# Fitting an antibody to an ArsR family regulator

How does an antibody grip a patch of valines, leucines and a tryptophan on a protein rich in acidic residues? Nonpolar side chains favor burial, while the charges beside them need water or a polar partner. That is the problem posed by our target, an ArsR family transcriptional regulator from Halobacteria.

Target sequence: MTDQGRKSSGEFESKVTDEDVLAVLEDAETPVLTAGLVAEELPVTSKAVYYRLRNLHDEGRVGQLEVGARAVVWWSTDESE

Starting antibody variable domains: VH: QVQLQQPGAEVVKPGASVRLSCKASGYDFTTYFFNWVKQRPGQGLEWIGNIFHYLGIINHNEKFKSKATLTADTSSSTAYMQLSSLTSDDSAVYYCARGNVRKEDSIYWGQGTTLTVSS VL: DVQMTQSPASLSVSVGETVTITCRASENIDEIDAWYQQKQGKSPQLLVYATSNLAAGVPSRFSGSGSGTQYSLKINSLQSEDFGSYYCQHSQNALWTFGSGTKLEIK

A model of the two together, with the target as the first chain:
Amino acid sequence: MTDQGRKSSGEFESKVTDEDVLAVLEDAETPVLTAGLVAEELPVTSKAVYYRLRNLHDEGRVGQLEVGARAVVWWSTDESE
Amino acid sequence: QVQLQQPGAEVVKPGASVRLSCKASGYDFTTYFFNWVKQRPGQGLEWIGNIFHYLGIINHNEKFKSKATLTADTSSSTAYMQLSSLTSDDSAVYYCARGNVRKEDSIYWGQGTTLTVSS
Amino acid sequence: DVQMTQSPASLSVSVGETVTITCRASENIDEIDAWYQQKQGKSPQLLVYATSNLAAGVPSRFSGSGSGTQYSLKINSLQSEDFGSYYCQHSQNALWTFGSGTKLEIK
């Protein structure tokens, strides 16, 4: 029985959109998340999520804050429905 | 309504440890930074550290890294700070405060616990 | 680490005067997070957030301003209830730094 739930980086990453990332941030129980926590909700690696978040930040669609020396937290500034 | 409740006073002996509490209500305290601040009599405010429980983040002012241990109990909505190896220099008022990450987030303070370290 | 240098350390003034309290950051910052008033025996109370925004219920005689390394709290027409201590606060990477404080006393 093949494991259909295992991620394939090429296939899953090509299916994830900016709106999927924003939706995870907007639906979260906490006002902010790390890239790792976002990636737990999506079929992509946290590295791929991090680069999407950086691009969204450059576009002004997410906020970012470095916390101490170890973490970056993100939140949506986009009111998309 | 966001509220942070602290006991008014604690009296302890030198060399002991104490665990100060701060009970949060009106929000999910695990999803914001929860800060601790020291104020000795007649002196200014000194940041001790914070905890963001949901994200697993704990920060300390380096001065307090070996003195203070920060924890949280989600079942009681209570943040704790344990202070070890107490001396008279630890006699102070200790505040808890909900911190902000985003500019629009508000800051809320507890009323403080007066800790007296006395022989 | 950003250090906040607050001045003056104490000030003796009369009701009706205008006072200015300053905080200098050791390096350029985008803004300061808060100015607090603290009455004897009470917790700090927020006056101003994000450099210049008045907190709810704060009288308009209070104002905040600044940029870069220089930030100020101004109190116009000082009232008797304004005596106490004042602190600026900066948050960098969610780490807090307070100014050293200003004690405002009646002359």
């Amino acid at each position: 029985m093949t494991d259909q739930g295992r991620k394939s980086s090429g296939e899953f990453e090509s299916k994830v959109t900016d709106e999927d990332v924003l939706a995870v941030l907007e639906d979260a129980e906490t006002p902010v998340l790390t890239a790792g926590l976002v990636a737990e909700e999506l079929p992509v690696t946290s590295k791929a999520v991090y680069y999407r978040l950086r691009n969204l930040h450059d576009e002004g669609r997410v906020g970012q804050l470095e916390v101490g020396a170890r973490a970056v937290v993100w939140w949506s500034t986009d009111e998309s429905e | 309504q966001v509220q942070l409740q602290q006991p008014g006073a604690e009296v302890v002996k030198p060399g002991a440890s104490v665990r100060l509490s701060c009970k949060a209500s009106g929000y999910d305290f695990t999803t914001y930074f929860f800060n601790w601040v020291k104020q000795r009599p007649g002196q200014g405010l000194e940041w001790i550290g914070n905890i963001f429980h949901y994200l697993g983040i704990i920060n300390h002012n380096e001065k307090f890294k070996s003195k203070a241990t920060l924890t949280a109990d989600t079942s009681s909505s209570t943040a704790y700070m344990q202070l070890s190896s107490l001396t008279s220099d630890d006699s102070a008022v200790y505040y808890c405060a909900r911190g902000n990450v985003r500019k629009e987030d508000s800051i809320y303070w507890g009323q403080g616990t007066t800790l007296t370290v006395s022989s | 680490d950003v250090q906040m240098t607050q001045s003056p350390a104490s000030l003796s003034v009369s009701v009706g005067e205008t006072v200015t309290i300053t905080c200098r950051a050791s390096e350029n910052i985008d803004e300061i997070d808060a100015w607090y008033q603290q009455k004897q025996g009470k917790s700090p109370q927020l006056l101003v957030y994000a450099t210049s925004n008045l907190a709810a219920g704060v009288p308009s005689r209070f104002s905040g301003s600044g940029s870069g390394t220089q930030y100020s709290l101004k109190i116009n027409s000082l009232q008797s209830e304004d005596f106490g201590s004042y602190y600026c606060q900066h948050s960098q990477n969610a780490l807090w730094t307070f100014g050293s404080g200003t004690k405002l006393e009646i002359k």

All structures and effects on binding here come from a computer model, not from measurement. Residues are numbered sequentially along each chain, without an antibody numbering scheme. Each round mutates the current lead, the best design so far, and is judged against it.

## The heavy-chain loops around target Val32 and Leu37

Round 1 changes heavy-chain Phe52 to Trp and Arg102 to Asn, and the modelled interaction gets weaker. Both original residues rest against target Val32, and the arginine also reaches target Trp75. The variant cannot be placed reliably, so its contacts are unknown; either the larger ring or the shorter Asn could be responsible.

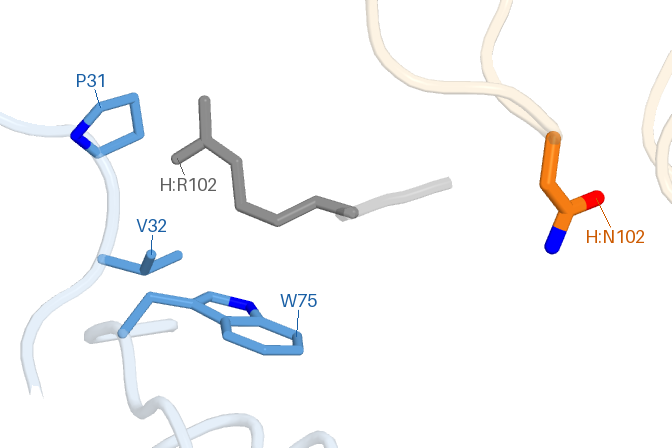
Heavy-chain Arg102 to Asn, overlaid on the lead's pose, with the old side chain gray, the new one orange, and target Pro31, Val32 and Trp75 blue. Here and below, any dashes link polar atoms that lie close in one sampled model; some don't hold up in repeat predictions, and the text doesn't count them.

In round 2, heavy-chain Tyr54 to Phe leaves predicted binding about the same. Either ring lies against target Thr30 and Leu37, suggesting that the hydroxyl adds little. The starting design remains the current lead.

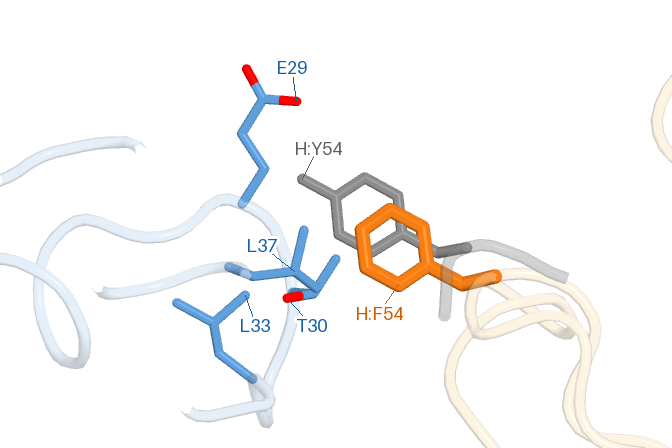
Heavy-chain Tyr54 to Phe beside target Glu29, Thr30, Leu33 and Leu37.

Round 3 combines heavy-chain Phe33 to Tyr, Leu55 to Arg and Arg102 to Ile, a set expected to hurt. In the lead, Phe33 meets target Val67, and Leu55 grazes a largely nonpolar patch including target Val32, Leu37 and Val73. A charge may sit poorly there, but the new geometry is uncertain and the mutations cannot be separated.

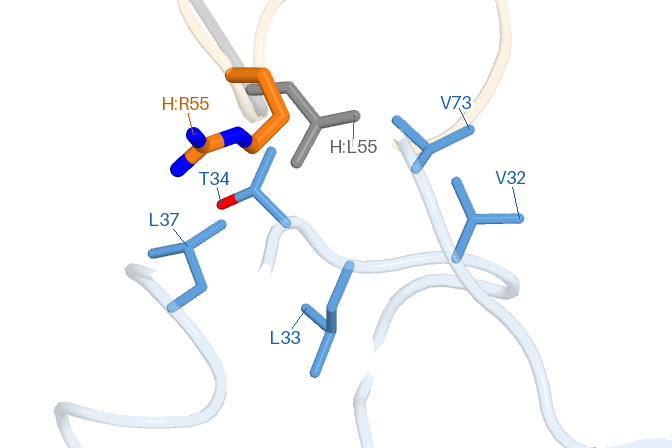
Heavy-chain Leu55 to Arg, overlaid near target Val32, Thr34, Leu37 and Val73.

Heavy-chain Arg102 to Met, alone in round 4, weakens the modelled interaction. Arginine lies along target Val32 and Trp75, whereas the variant has no dependable placement. Methionine is also long and flexible, so arginine's flat, charged tip may be what is missed.

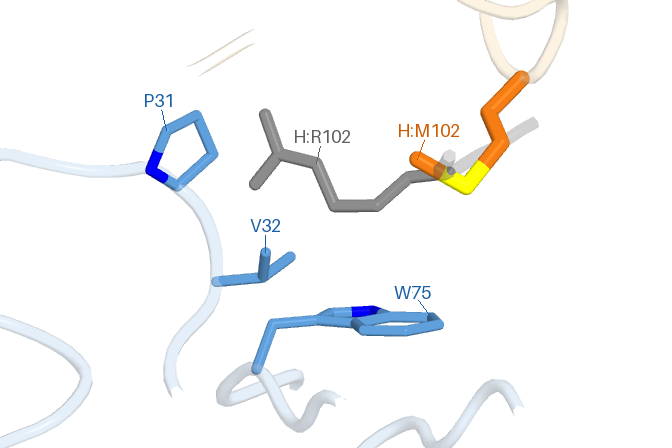
Heavy-chain Arg102 to Met, overlaid near target Pro31, Val32 and Trp75.

Round 5 takes heavy-chain Tyr32 to Trp and Leu55 to Ile, and is expected to hurt. Tyr32 normally sits against target Pro31, a common pairing of rings. The new contacts are unclear, though extra bulk or altered branching could spoil the fit.

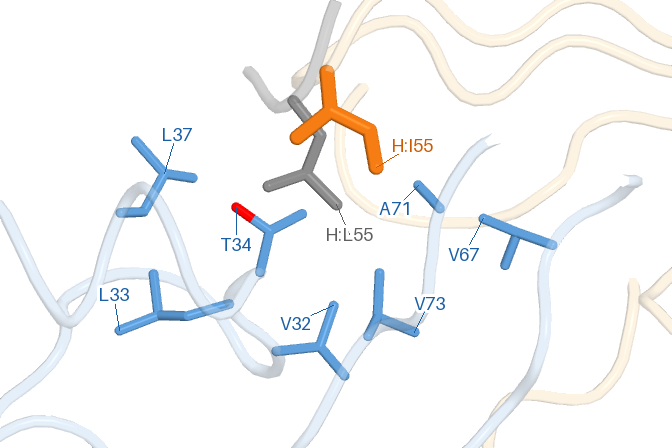
Heavy-chain Leu55 to Ile among target Val32, Thr34, Leu37, Val67 and Val73.

With heavy-chain Tyr54 to Gln and Asn59 to Trp in round 6, the modelled interaction weakens. Gln gives up the ring that covers target Thr30 and Leu37, while Trp adds bulk where Asn only brushes target Val67 and Gly68. Either might explain why no clear arrangement emerges.

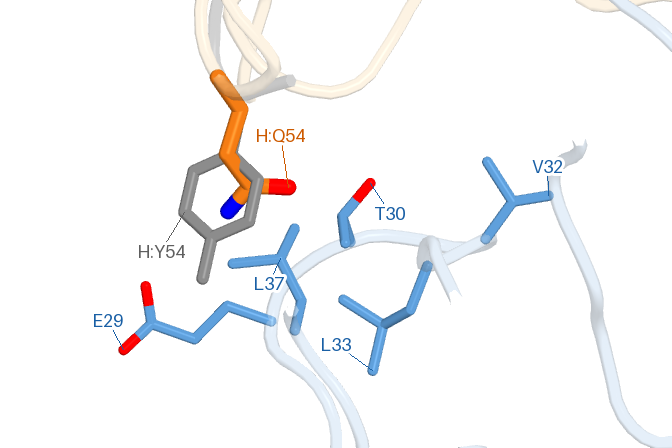
Heavy-chain Tyr54 to Gln, overlaid near target Thr30, Val32 and Leu37.

## The strands carrying target Val67 and Trp75

Round 7 pairs heavy-chain Ile57 to Phe with light-chain Asn93 to Asp, which is expected to hurt. Both original residues touch target Val67; Asn93 also meets target Glu66 and shares a backbone hydrogen bond with target Gly68. Asp could be repelled by that glutamate, although the variant's position is too uncertain to tell.

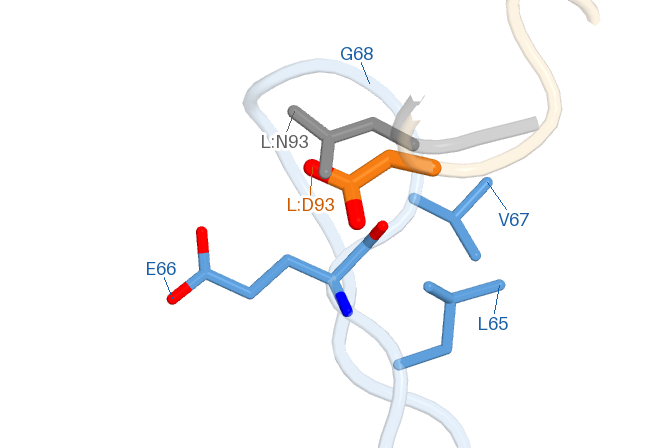
Light-chain Asn93 to Asp, overlaid near target Glu66, Val67 and Gly68.

Round 8 trims heavy-chain Arg102 to Gly, and the modelled interaction gets weaker. No side chain remains to reach target Val32 and Trp75, and the complex is poorly defined. Glycine may also loosen the loop.

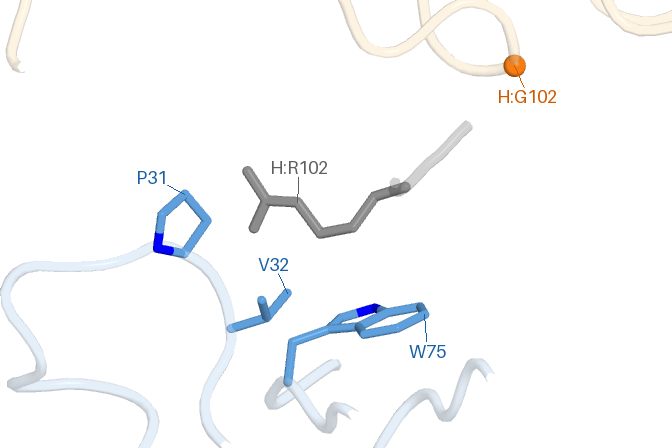
Heavy-chain Arg102 to Gly, overlaid near target Pro31, Val32 and Trp75.

Round 9 combines heavy-chain Phe33 to Leu and Tyr54 to Phe with light-chain Asn93 to Gly, and the modelled interaction gets much stronger. Heavy-chain Leu33 still meets target Val67, and Phe54 still covers target Thr30 and Leu37. Light-chain Gly93 only skims target Glu66, giving up the contact with target Val67 and the bond to Gly68.

The antibody also shifts: heavy-chain Phe52 now presses against target Val67 and Val73, and heavy-chain Asn59 hydrogen-bonds to the backbone of Val67. Smaller side chains may permit this repositioning, but only Phe54 has been tested alone, with little effect. This variant becomes the current lead.

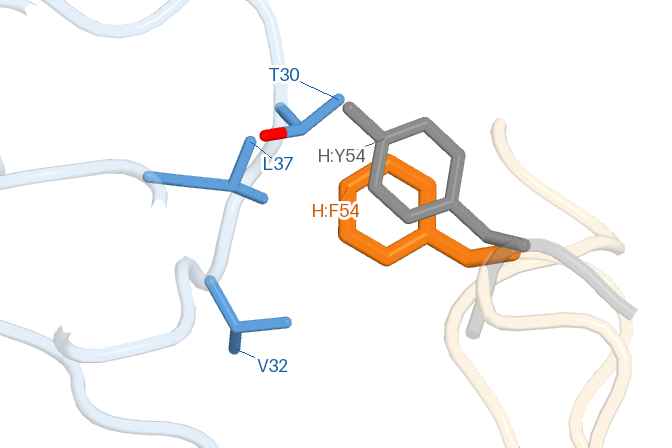
Heavy-chain Tyr54 to Phe near target Thr30, Val32 and Leu37, with the old antibody overlaid on the new pose.

In round 10, heavy-chain Asp28 to Tyr, Phe52 to Ala and Arg102 to Ser are expected to hurt badly. Asp28 touches target Pro31, Phe52 covers target Val67 and Val73, and Arg102 spans target Pro31, Val32 and Trp75. Ala and Ser probably leave much of this surface bare, though no trustworthy structure confirms it.

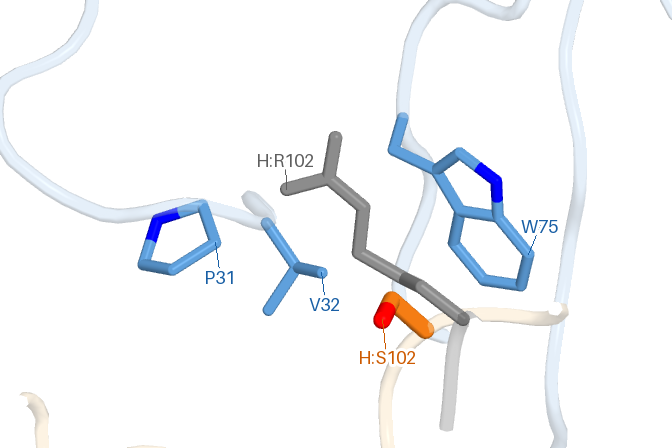
Heavy-chain Arg102 to Ser, overlaid near target Pro31, Val32 and Trp75.

Round 11 changes heavy-chain Leu33 to Arg, Phe54 to Gln and Leu55 to Phe, leaving the modelled interaction far weaker. In the lead, the first meets target Val67, the second Thr30 and Leu37, and the third Thr34. The new contacts are unresolved, but setting polar groups against valine and leucine is a plausible cost.

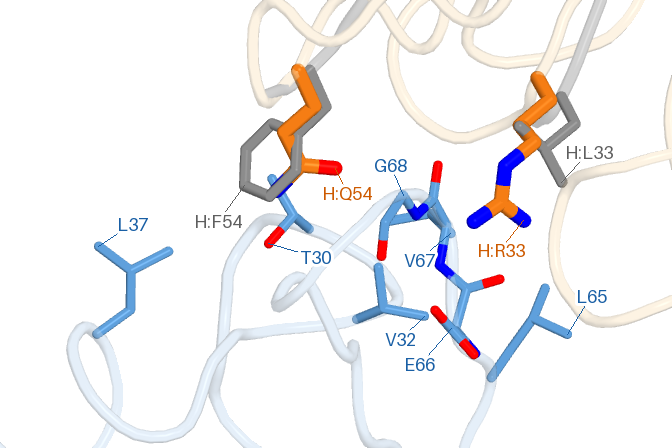
Heavy-chain Leu33 to Arg and Phe54 to Gln, overlaid near target Thr30, Leu37 and Val67.

## The contact surface and the residues behind it

Round 12 changes heavy-chain Phe34 to Trp and Asp105 to Glu, and is expected to help. Neither position keeps a consistent contact with the target before or after, so contacts do not explain the gain. An effect on loop shape is possible. Both mutations join the current lead.

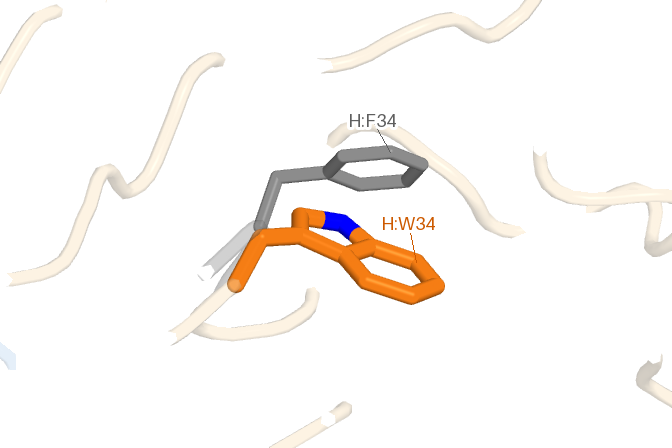
Heavy-chain Phe34 to Trp, with no target residue close enough to show.

Heavy-chain Phe54 to Thr and light-chain Ala94 to Met, in round 13, sharply weaken the modelled interaction. Phe54 covers target Thr30, Val32 and Leu37, while Ala94 tucks against target Val67. Thr may be too small or Met too large; the variant cannot be positioned well enough to say.

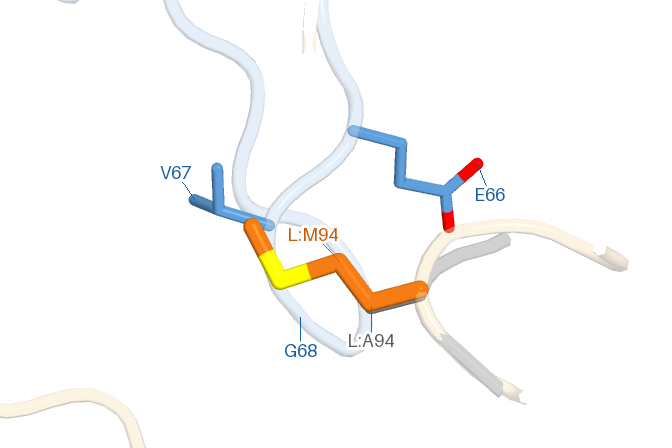
Light-chain Ala94 to Met, overlaid near target Glu66, Val67 and Gly68.

Round 14 takes heavy-chain Phe52 to Tyr, which is expected to hurt greatly. The ring still meets target Val67 and Val73. Elsewhere, light-chain Gly93 gains a backbone hydrogen bond to target Glu66, and heavy-chain Thr31 loses touch with target Val32. These modest changes hardly explain the drop, but burying a hydroxyl among valines may be costly.

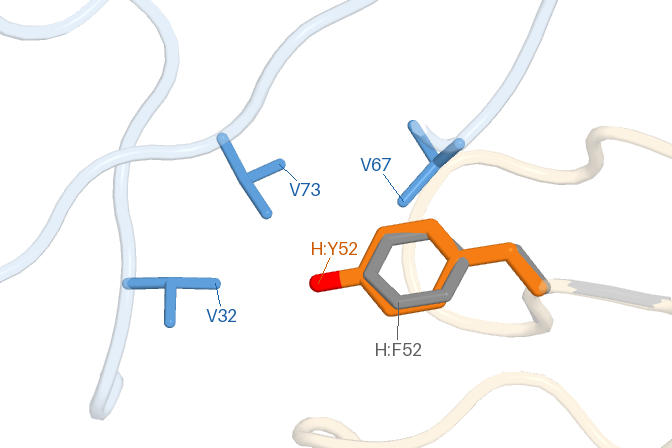
Heavy-chain Phe52 to Tyr beside target Val32, Val67 and Val73.

## The third heavy-chain loop

In round 15, heavy-chain Arg102 to Leu makes the modelled interaction much weaker. Arginine leans on target Trp75, while the leucine variant finds no convincing arrangement. As with methionine, nonpolar bulk seems a poor substitute for a long, positively charged side chain.

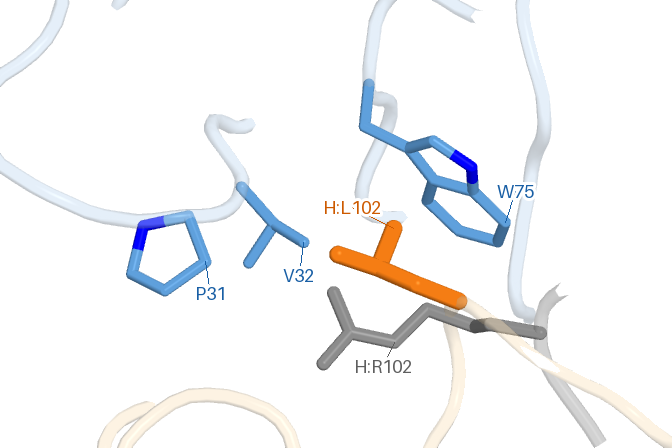
Heavy-chain Arg102 to Leu, overlaid near target Pro31, Val32 and Trp75.

Round 16 changes heavy-chain Glu104 to Pro, and the modelled interaction gets stronger. Neither residue holds a lasting target contact, but nearby Arg102 gains contact with target Pro31 and Val32. Heavy-chain Thr31 trades target Val32 for Thr30, and heavy-chain Leu33 loses target Val67. Proline may steady the loop, or removing a negative charge may suit this acidic target. The mutation is kept in the current lead.

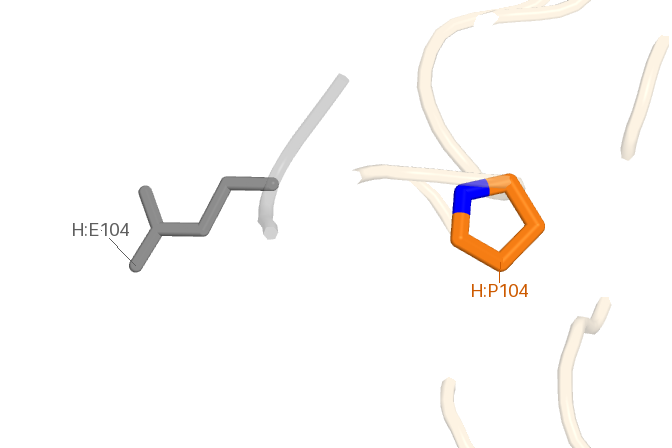
Heavy-chain Glu104 to Pro, with the old antibody overlaid on the new pose and no target residue near enough to draw.

Round 17 pairs heavy-chain Val101 to Pro with light-chain Gly93 to Tyr, and is expected to hurt severely. Pro101 keeps valine's contact with target Leu65 but loses Trp75. Tyr93 rests against target Glu66 and Ala69, where glycine only brushes Leu65 and Glu66, yet light-chain Ala94 loses its backbone hydrogen bond with Glu66. Heavy-chain Thr31 also moves from target Thr30 back to Val32. The losses seem to outweigh the gains, though neither mutation can be blamed alone.

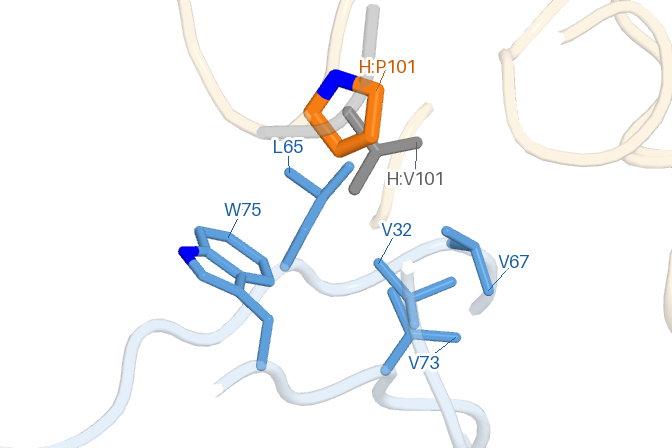
Heavy-chain Val101 to Pro beside target Val32, Leu65, Val67, Val73 and Trp75.

## The whole interface

The best design is the lead from round 16, with far stronger predicted binding than the start. It carries heavy-chain Phe33 to Leu, Phe34 to Trp, Tyr54 to Phe, Glu104 to Pro and Asp105 to Glu, plus light-chain Asn93 to Gly.

Final sequences: VH: QVQLQQPGAEVVKPGASVRLSCKASGYDFTTYLWNWVKQRPGQGLEWIGNIFHFLGIINHNEKFKSKATLTADTSSSTAYMQLSSLTSDDSAVYYCARGNVRKPESIYWGQGTTLTVSS VL: DVQMTQSPASLSVSVGETVTITCRASENIDEIDAWYQQKQGKSPQLLVYATSNLAAGVPSRFSGSGSGTQYSLKINSLQSEDFGSYYCQHSQGALWTFGSGTKLEIK

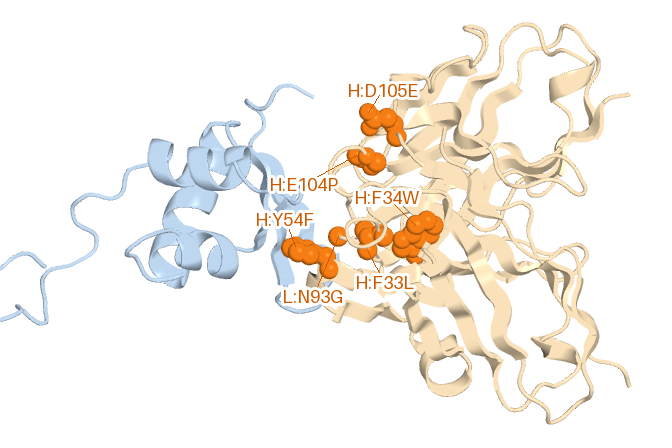
The final complex, with the target pale blue, the antibody pale orange and the mutated side chains as orange spheres.

The predictions favor nonpolar cover for the target's nonpolar patch. On the heavy chain, that means Phe52 and Ile57 against target Val67, an aromatic ring at position 54 over target Thr30 and Leu37, and Val101 against target Leu65 and Trp75. Hydrogen bonds from heavy-chain Asn59 and light-chain Ala94 engage the target backbone at Val67 and Glu66.

They also favor positive charge in the third heavy-chain loop. In the final model, Arg102 lies along target Pro31, Val32 and Trp75, hydrogen-bonds to the Pro31 backbone and forms a salt bridge with target Glu79. Its neighbor Lys103 pairs with target Glu81.

The clearest things to avoid are replacing heavy-chain Arg102 and adding a hydroxyl to heavy-chain Phe52. More tentatively, since the evidence comes from combined mutations, the predictions favor keeping light-chain positions 93 and 94 small and avoiding Gln or Thr at heavy-chain position 54.